The target is a Streptococcus GNAT family acetyltransferase: MQIRPMELEDIEQVVILENQTWDTFNTPAPLPIANKDKIIKDFENGTHYLVAEENQDILGVLDYHTYYPFPSSHHVVTFGIAVSEKTRGQGIGRKLIQTFFDMAKADGYQKVLIHVLSSNEKACTFYEKLGFKQEAILKNQFYLNHNYVDDLMYSYYLEEIHAK

The starting nanobody, numbered sequentially along its chain: QVQLVESGGGLVQAGGSLRLSCAASGFDDGNTFIAWFRRAPGKEREFVAYINYDGTMIEYTDSVKGRFTISRDHAKNTVSLQMNSLRPEDTAVYYCAKYYILWNFWDQYWGQGTRVTVSA

Here is the predicted structure of the unmutated complex.
């Protein structure tokens, strides 16, 4: 199993993996979440992609970019991650995130900030075990599957941010 | 579908004023930001100003602070950039951009741009 930057040949598998992974229980984003043109557009506008590959199969994908496109927030990065359900506890998600941490730190980012739906308890547990801390809660932010869900904000510091 | 149309560009003498407008249709909620960027000849696109959904968060790049004012009108689905005390270095194509930032889902939409030329 290899973690590497995405190549053009990977995009069709990445689209399939993204659309199989994201649903109304784990994202408030419009579905289907991915298509080839969107991935190409995001790549051209600065989104980075990492893939986990084994025997030419894409088993996971992580995309990352600045949290906001504004200079005052240039030190903050966000990511999305999708891992094939068929990868039984192989730690692919953790390995993707560890590689991302190294690349984001090298790129000068200091803070990782992500969102998780309160309905996605497995993701909350996963990120907490990786050392993410809940920084904020936007209560009843989304109406999904006939329920109000919270938007949970988790942070991870790649380097300590020193005042003065 | 999200569509953005910029207008109000033109030729103006240094010290003059222009008001740019961005007609922005499509979804608009608390995860939405509208920004102006500009691209000078031979340079990369640079940030100018942004405004959040309810107008409570506004930021300007340092070179335009005190001269440019961003505002929005929800009823007309427009965002405006009032540009005063214009300088030749403000010459650029100005782009309106709409950002929808929701979680790790980040989507962006761009207009075609409106040209501003400031003569010395």
């Amino acid at each position: 199993m290899q973690i590497r930057p995405m190549e053009l040949e990977d995009i069709e598998q990445v689209v399939i993996l993204e659309n199989q992974t994201w649903d109304t229980f784990n994202t408030p984003a419009p579905l289907p979440i991915a298509n080839k043109d969107k991935i190409i557009k995001d790549f051209e506008n600065g989104t980075h992609y990492l893939v986990a590959e084994e025997n030419q199969d894409i088993l996971g994908v992580l995309d990352y970019h600045t949290y906001y496109p504004f200079p005052s927030s240039h030190h903050v990065v966000t990511f999305g991650i999708a891992v094939s359900e068929k990868t039984r506890g192989q730690g692919i998600g953790r390995k993707l995130i560890q590689t991302f941490f190294d690349m984001a730190k090298a790129d000068g980012y200091q803070k990782v900030l992500i969102h998780v739906l309160s309905s996605n308890e497995k993701a909350c547990t996963f990120y907490e075990k990786l050392g993410f801390k809940q920084e904020a809660i936007l209560k009843n932010q989304f109406y999904l599957n006939h329920n109000y869900v919270d938007d949970l904000m988790y942070s991870y510091y790649l380097e300590e941010i020193h005042a003065k | 579908q999200v569509q953005l149309v910029e207008s109000g560009g033109g030729l103006v003498q240094a010290g003059g004023s222009l008001r740019l407008s961005c007609a922005a249709s499509g979804f608009d909620d608390g995860n939405t930001f509208i920004a102006w960027f500009r691209r000078a000849p031979g340079k990369e696109r640079e940030f100018v100003a942004y405004i959040n959904y309810d107008g409570t968060m506004i930021e300007y790049t340092d070179s335009v602070k005190g001269r440019f004012t961003i505002s929005r009108d929800h009823a007309k689905n427009t965002v405006s950039l009032q540009m005063n005390s214009l300088r030749p270095e403000d010459t650029a194509v100005y782009y309106c951009a709409k950002y929808y930032i929701l979680w790790n889902f980040w989507d962006q939409y761009w207009g075609q741009g409106t040209r501003v030329t400031v003569s010395a």

All structures and outcomes here are computed predictions, untested by experiment.

## Mutant 1

Binder Trp103 rests against target residues including Pro28, His115 and Phe142, and binder Phe105 against target Ala29, Ile33 and Lys38. Do W103R and F105L make a better binder?

Result: No, a predicted worse one. No reliable pose emerges, but a charge may suit the tryptophan's largely nonpolar site poorly.

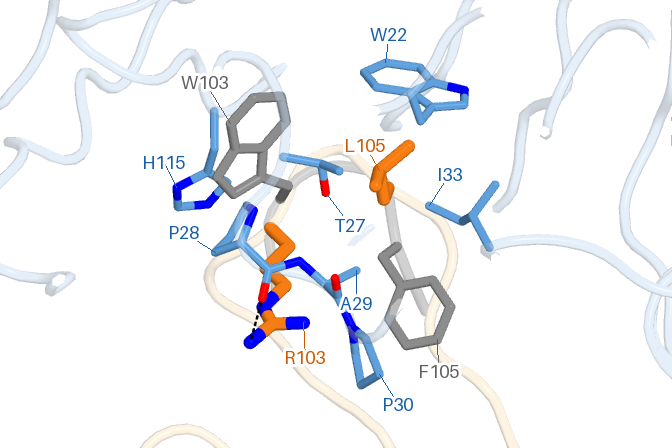
W103R and F105L near target Pro28, Ile33 and His115, with old side chains gray, new ones orange and target residues blue. These views use one predicted model apiece and draw its polar contacts as dashes; the discussion ignores those that don't recur across predictions.

## Mutant 2

Binder Leu102 touches target Phe142, and binder Asn104 hydrogen-bonds to target Thr78. True or false: L102Y with N104Y would outperform the incumbent, still the starting design.

Result: False, it is predicted to underperform. Its placement is uncertain; one possibility is that tyrosine is too bulky to replace the asparagine.

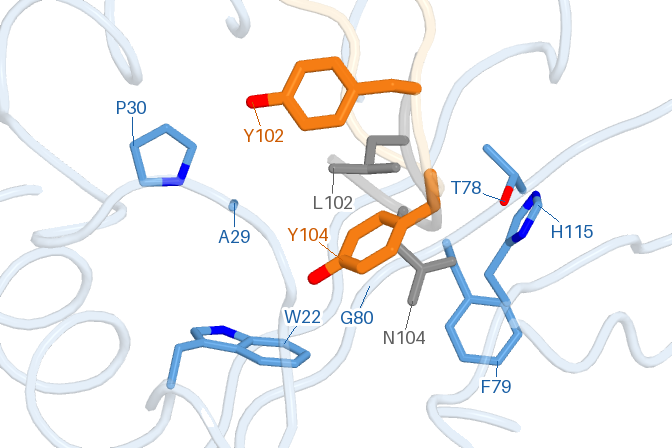
N104Y and L102Y near target Ala29, Thr78 and His115.

## Mutant 3

Binder Tyr99 meets target Pro69, binder Leu102 meets target Phe142, and binder Phe105 meets target Ala29, Ile33 and Lys38. Do Y99F, L102F and F105Q give better affinity than the incumbent has?

Result: Yes, far better predicted affinity, and all three changes carry forward. Phe99 keeps the proline contact, Phe102 adds target Pro28 and Ala29, and Gln105 only grazes target Ala29 and Ile33. Binder Glu59 and Gln108 gain hydrogen bonds to the target's Ser72 backbone and Asp42, respectively. The ring at 102 plausibly fills nonpolar space better, though no change is isolated.

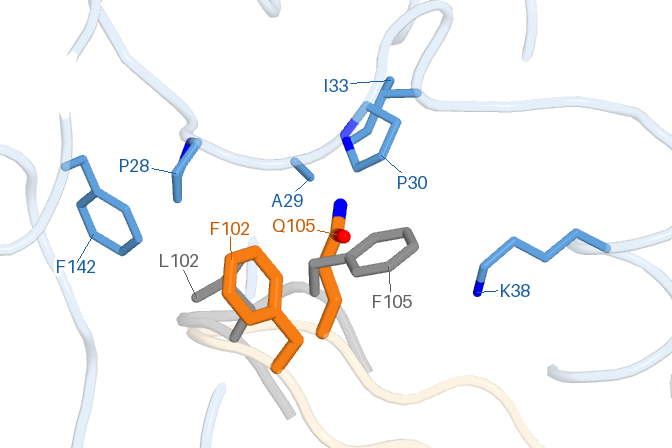
F105Q and L102F near target Pro28, Ala29, Ile33 and Phe142.

## Mutant 4

Binder Ile101 touches target Tyr68, binder Trp103 lies in its pocket and hydrogen-bonds to target Asp151, and binder Tyr109 brushes target Lys41. Do I101Q, W103M and Y109E reduce binding?

Result: Yes, predicted binding falls. Gln101 moves to target Tyr67, while Met103 keeps much of the pocket but loses target Thr27 and Asp151. Glu109 forms a salt bridge with target Lys41, apparently too little to offset the changes in packing.

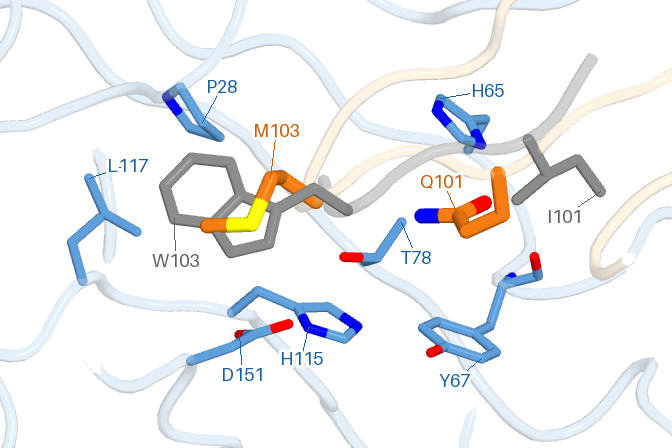
W103M and I101Q near target Tyr67, His115 and Asp151.

## Mutant 5

Binder Tyr50 touches target Phe70. Binder Trp106 lies against target His65 and Pro69, its backbone hydrogen-bonded to target Lys38. Are Y50V and W106R likely to hurt the interaction?

Result: No, they are predicted to help, and this becomes the incumbent. Val50 still touches target Phe70, now joined by binder Met57 and Glu59. Arg106 keeps target His65 and hydrogen-bonds to target Thr47 and Thr66. Valine may let its neighbours close in, while arginine reaches polar partners; either could explain the gain.

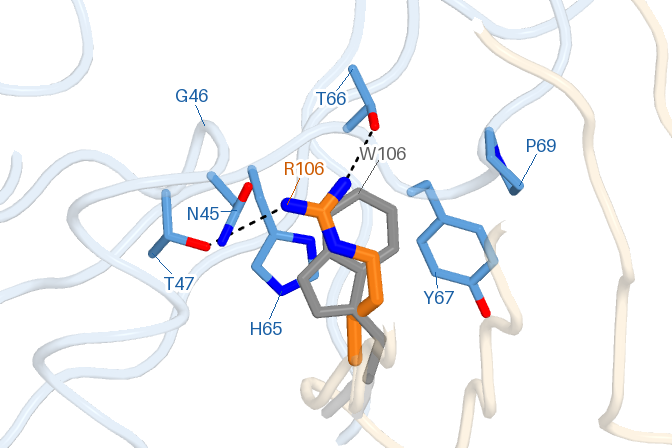
W106R near target Thr47, His65 and Thr66.

## Mutant 6

Binder Phe33 sits against target Tyr68 and Phe70, while binder Tyr109 skims target Lys41. How would F33G and Y109R change the interaction?

Result: They are predicted to weaken it greatly, leaving no dependable pose. Glycine probably removes support for the target's aromatic loop, and arginine may repel the lysine.

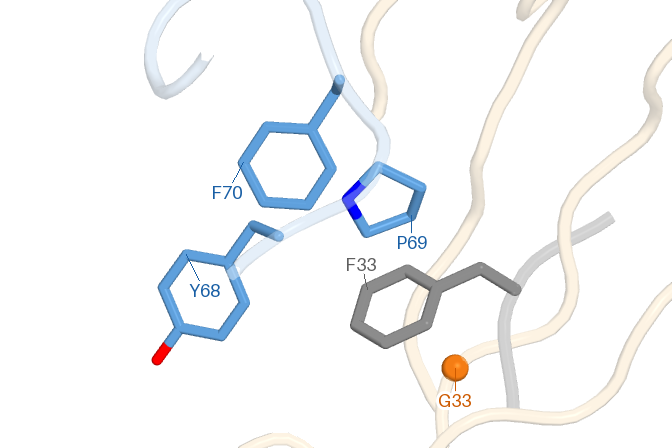
F33G near target Tyr68, Pro69 and Phe70.

## Mutant 7

Binder Phe33 and Phe99 together cover target Tyr68, Pro69 and Phe70. Do F33M and F99V make a better binder?

Result: No, a far worse one in the prediction. The new contacts are unresolved, but losing both rings may leave this loop poorly covered.

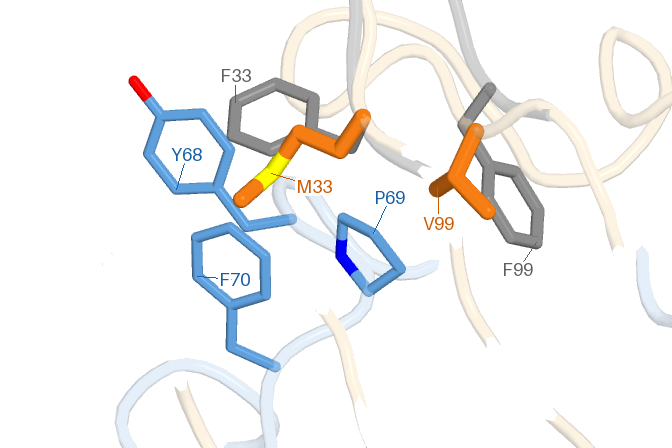
F33M and F99V, laid onto the earlier design's pose, near target Tyr68, Pro69 and Phe70.

## Mutant 8

Binder Glu59 hydrogen-bonds to target Ser72, binder Trp103 reaches target His115 through Leu117, and binder Gln105 touches target Ile33. True or false: E59W, W103L and Q105S together would outperform the incumbent.

Result: False, predicted binding is far poorer. The binder shifts, with Trp59 touching only target Phe70 and Leu103 only target Pro28 and Ala29. Ser105 finds hydrogen bonds to target Asp63, His65 and Gly80, which seemingly cannot replace the lost anchoring.

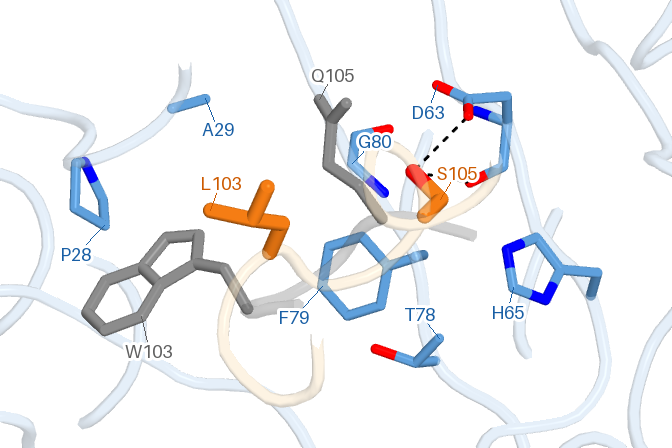
W103L and Q105S near target Pro28, Ala29, Asp63 and Gly80.

## Mutant 9

Binder Phe33 contacts target Tyr68 and Phe70, and binder Arg106 hydrogen-bonds to target Thr47 and Thr66. Do F33M and R106Y give better affinity?

Result: No, predicted affinity is about equal, so the incumbent stays. Met33 covers target Tyr68 through Phe70. Tyr106 keeps target His65 and trades the threonine bonds for a backbone bond to target Lys38. Methionine's tolerance here suggests, without proving, that F99V was the greater problem in mutant 7.

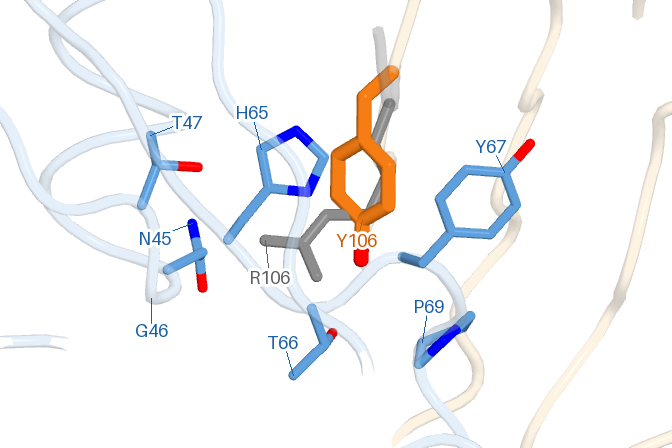
R106Y near target Thr47, His65 and Thr66.

## Mutant 10

Binder Phe102 and Trp103 both contact target Pro28 and Phe142, while binder Asn104 hydrogen-bonds to the target's His115 backbone. Do F102V, W103Q and N104A reduce binding?

Result: Yes, predicted binding drops sharply. No convincing complex forms, probably because this part of CDR3 gives up both aromatic bulk and a well-placed amide.

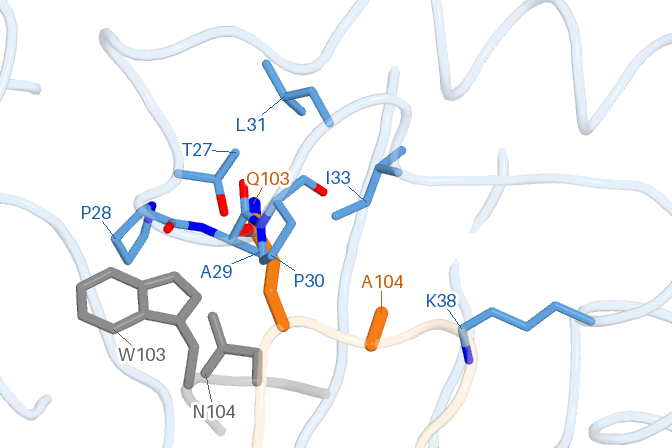
W103Q and N104A, laid onto the earlier design's pose, near target Pro28, Ala29 and Ile33.

## Mutant 11

Binder Phe33 touches target Tyr68 and Phe70. Binder Glu59 and Asn104 hydrogen-bond to target Ser72 and His115, respectively. Are F33Y, E59D and N104D likely to hurt the interaction?

Result: Yes, the predicted harm is large, and the pose is unreliable. Even conservative changes can be costly: Asp59 may fall short of its partner, Asp104 may bury a charge, or Tyr33 may crowd the loop.

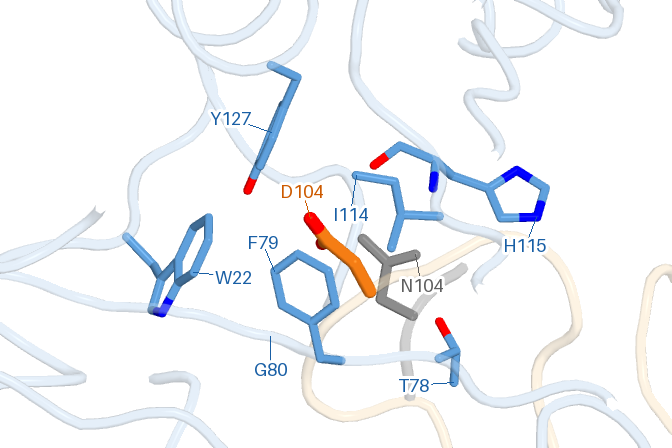
N104D near target Thr78, Ile114 and His115.

## Mutant 12

Binder Met57 and Glu59 both touch target Phe70, with the glutamate also engaging target Pro71 and Ser72. How would M57N and E59Y change the interaction?

Result: They are expected to weaken it. Asn57 makes no lasting contact, and Tyr59 touches only target Pro71. Reduced cover for the phenylalanine and lost hydrogen bonds to the serine are likely causes.

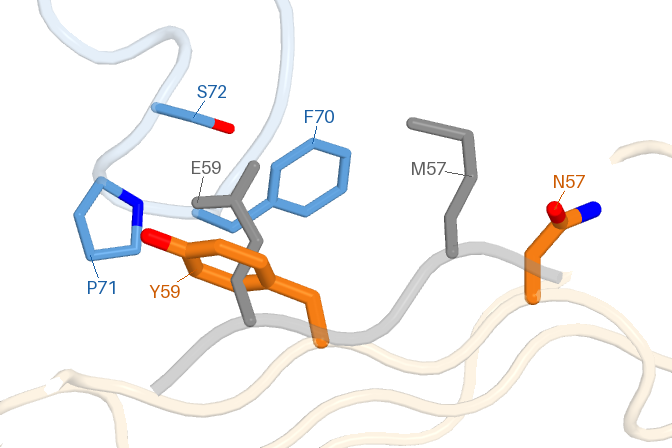
E59Y and M57N near target Phe70, Pro71 and Ser72.

## Mutant 13

Binder Trp103 fills the pocket by target His115 and Phe142, and binder Asp107 forms a salt bridge with target Lys38. Do W103L and D107G make a better binder?

Result: No, it is modelled as far worse. As in mutant 8, the pose shifts and Leu103 meets only target Pro28 and Ala29. Gly107 holds no steady contact. The repeated shift suggests that leucine cannot anchor the pocket, though the lost salt bridge may contribute.

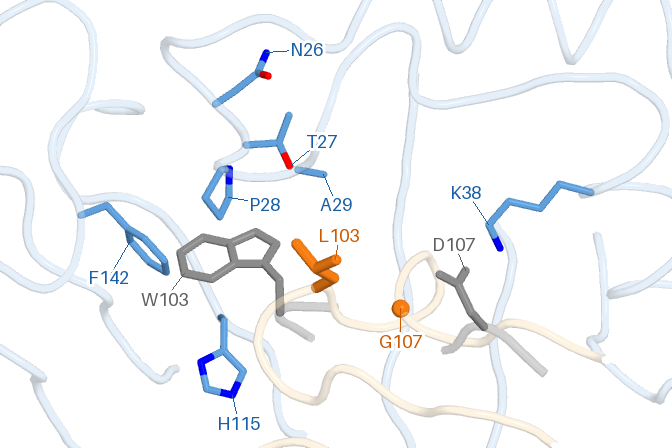
W103L and D107G near target Pro28, Ala29 and Lys38.

## Mutant 14

Binder Phe99 rests on target Pro69, and binder Arg106 engages target Thr47, His65 and Thr66. True or false: F99D with R106K would outperform the incumbent.

Result: False, it is predicted to fall far behind, with no trustworthy pose. Since position 106 has accommodated quite different side chains, the likelier cause is a carboxylate facing the nonpolar proline.

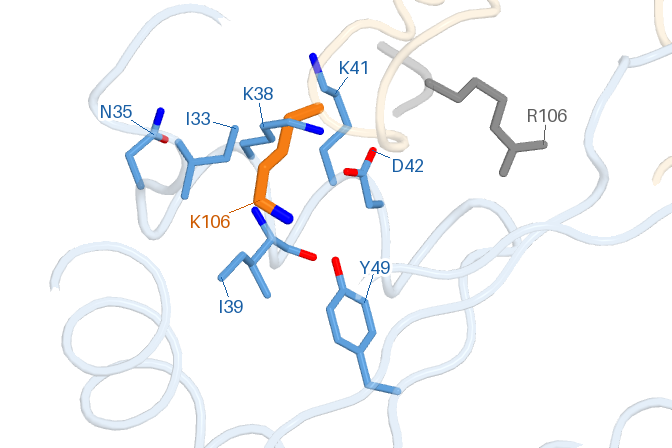
R106K, laid onto the earlier design's pose, near target Lys38, Lys41 and Asp42.

## Mutant 15

Binder Val50 touches target Phe70, and binder Asp107 pairs with target Lys38. Do V50N and D107E give better affinity?

Result: No, poorer predicted affinity. Asn50 still meets the phenylalanine, but an amide probably suits that ring less well. Glu107 scarcely contacts the lysine, suggesting that the salt bridge depends on side-chain length as well as charge.

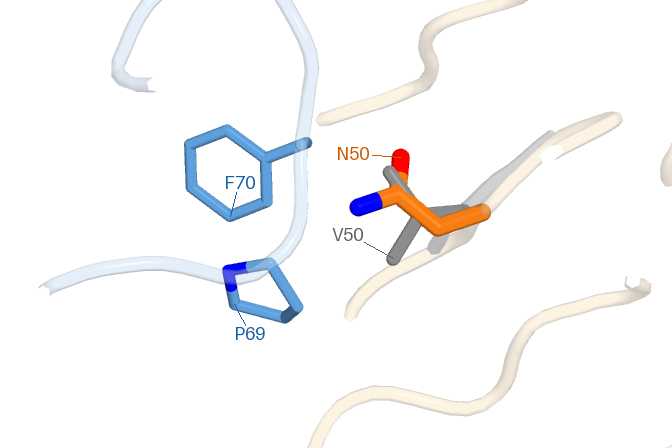
V50N near target Pro69 and Phe70.

## Mutant 16

Binder Val50 lies beside target Phe70, while binder Trp103 spans target Pro28, His115 through Leu117, Phe142 and Asp151. Do V50W and W103N reduce binding?

Result: Yes, computed binding falls steeply. The complex cannot be placed with confidence, but asparagine likely underfills the pocket, and tryptophan at 50 may crowd the target loop.

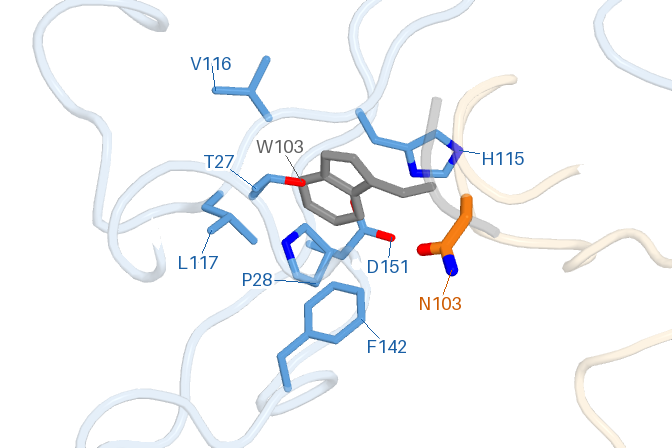
W103N near target Pro28, His115, Phe142 and Asp151.

## What the target wants

The best design is mutant 5, carrying Y50V, Y99F, L102F, F105Q and W106R: QVQLVESGGGLVQAGGSLRLSCAASGFDDGNTFIAWFRRAPGKEREFVAVINYDGTMIEYTDSVKGRFTISRDHAKNTVSLQMNSLRPEDTAVYYCAKFYIFWNQRDQYWGQGTRVTVSA

Its predicted binding is far better than the starting design's, with moderate confidence in the modelled interface.

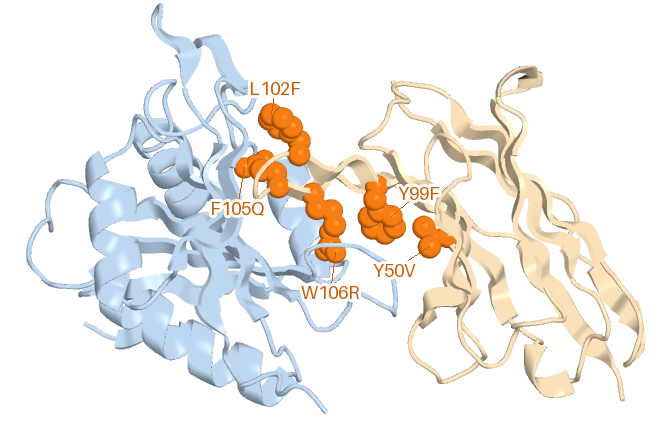
The final complex, with the target pale blue, the binder pale orange and side chains that differ from the start as orange spheres.

Every mutant combines changes, so preferences at single positions are inferences. The predictions favor aromatic bulk in CDR3: Phe102 against target Pro28, Ala29 and Phe142, and Trp103 reaching target His115 through Leu117. Every mutant that replaces this tryptophan fares worse. Alongside it, they favor the neutral Asn104, which hydrogen-bonds to target backbone.

They also favor nonpolar cover for the target's Tyr68 to Phe70 loop, supplied by the binder's Phe99, Ile101, compact Val50, Met57, and phenylalanine or possibly methionine at 33. Polar partners appear to need the proper reach, with binder Glu59 serving target Ser72 and binder Asp107 serving target Lys38. Binder position 105 needs no ring, and 106 appears to accept arginine or an aromatic against target His65.

The predictions argue against shrinking the aromatic anchors, placing charge against nonpolar surfaces, swapping aspartate and glutamate casually, and giving up pocket packing for new polar contacts elsewhere.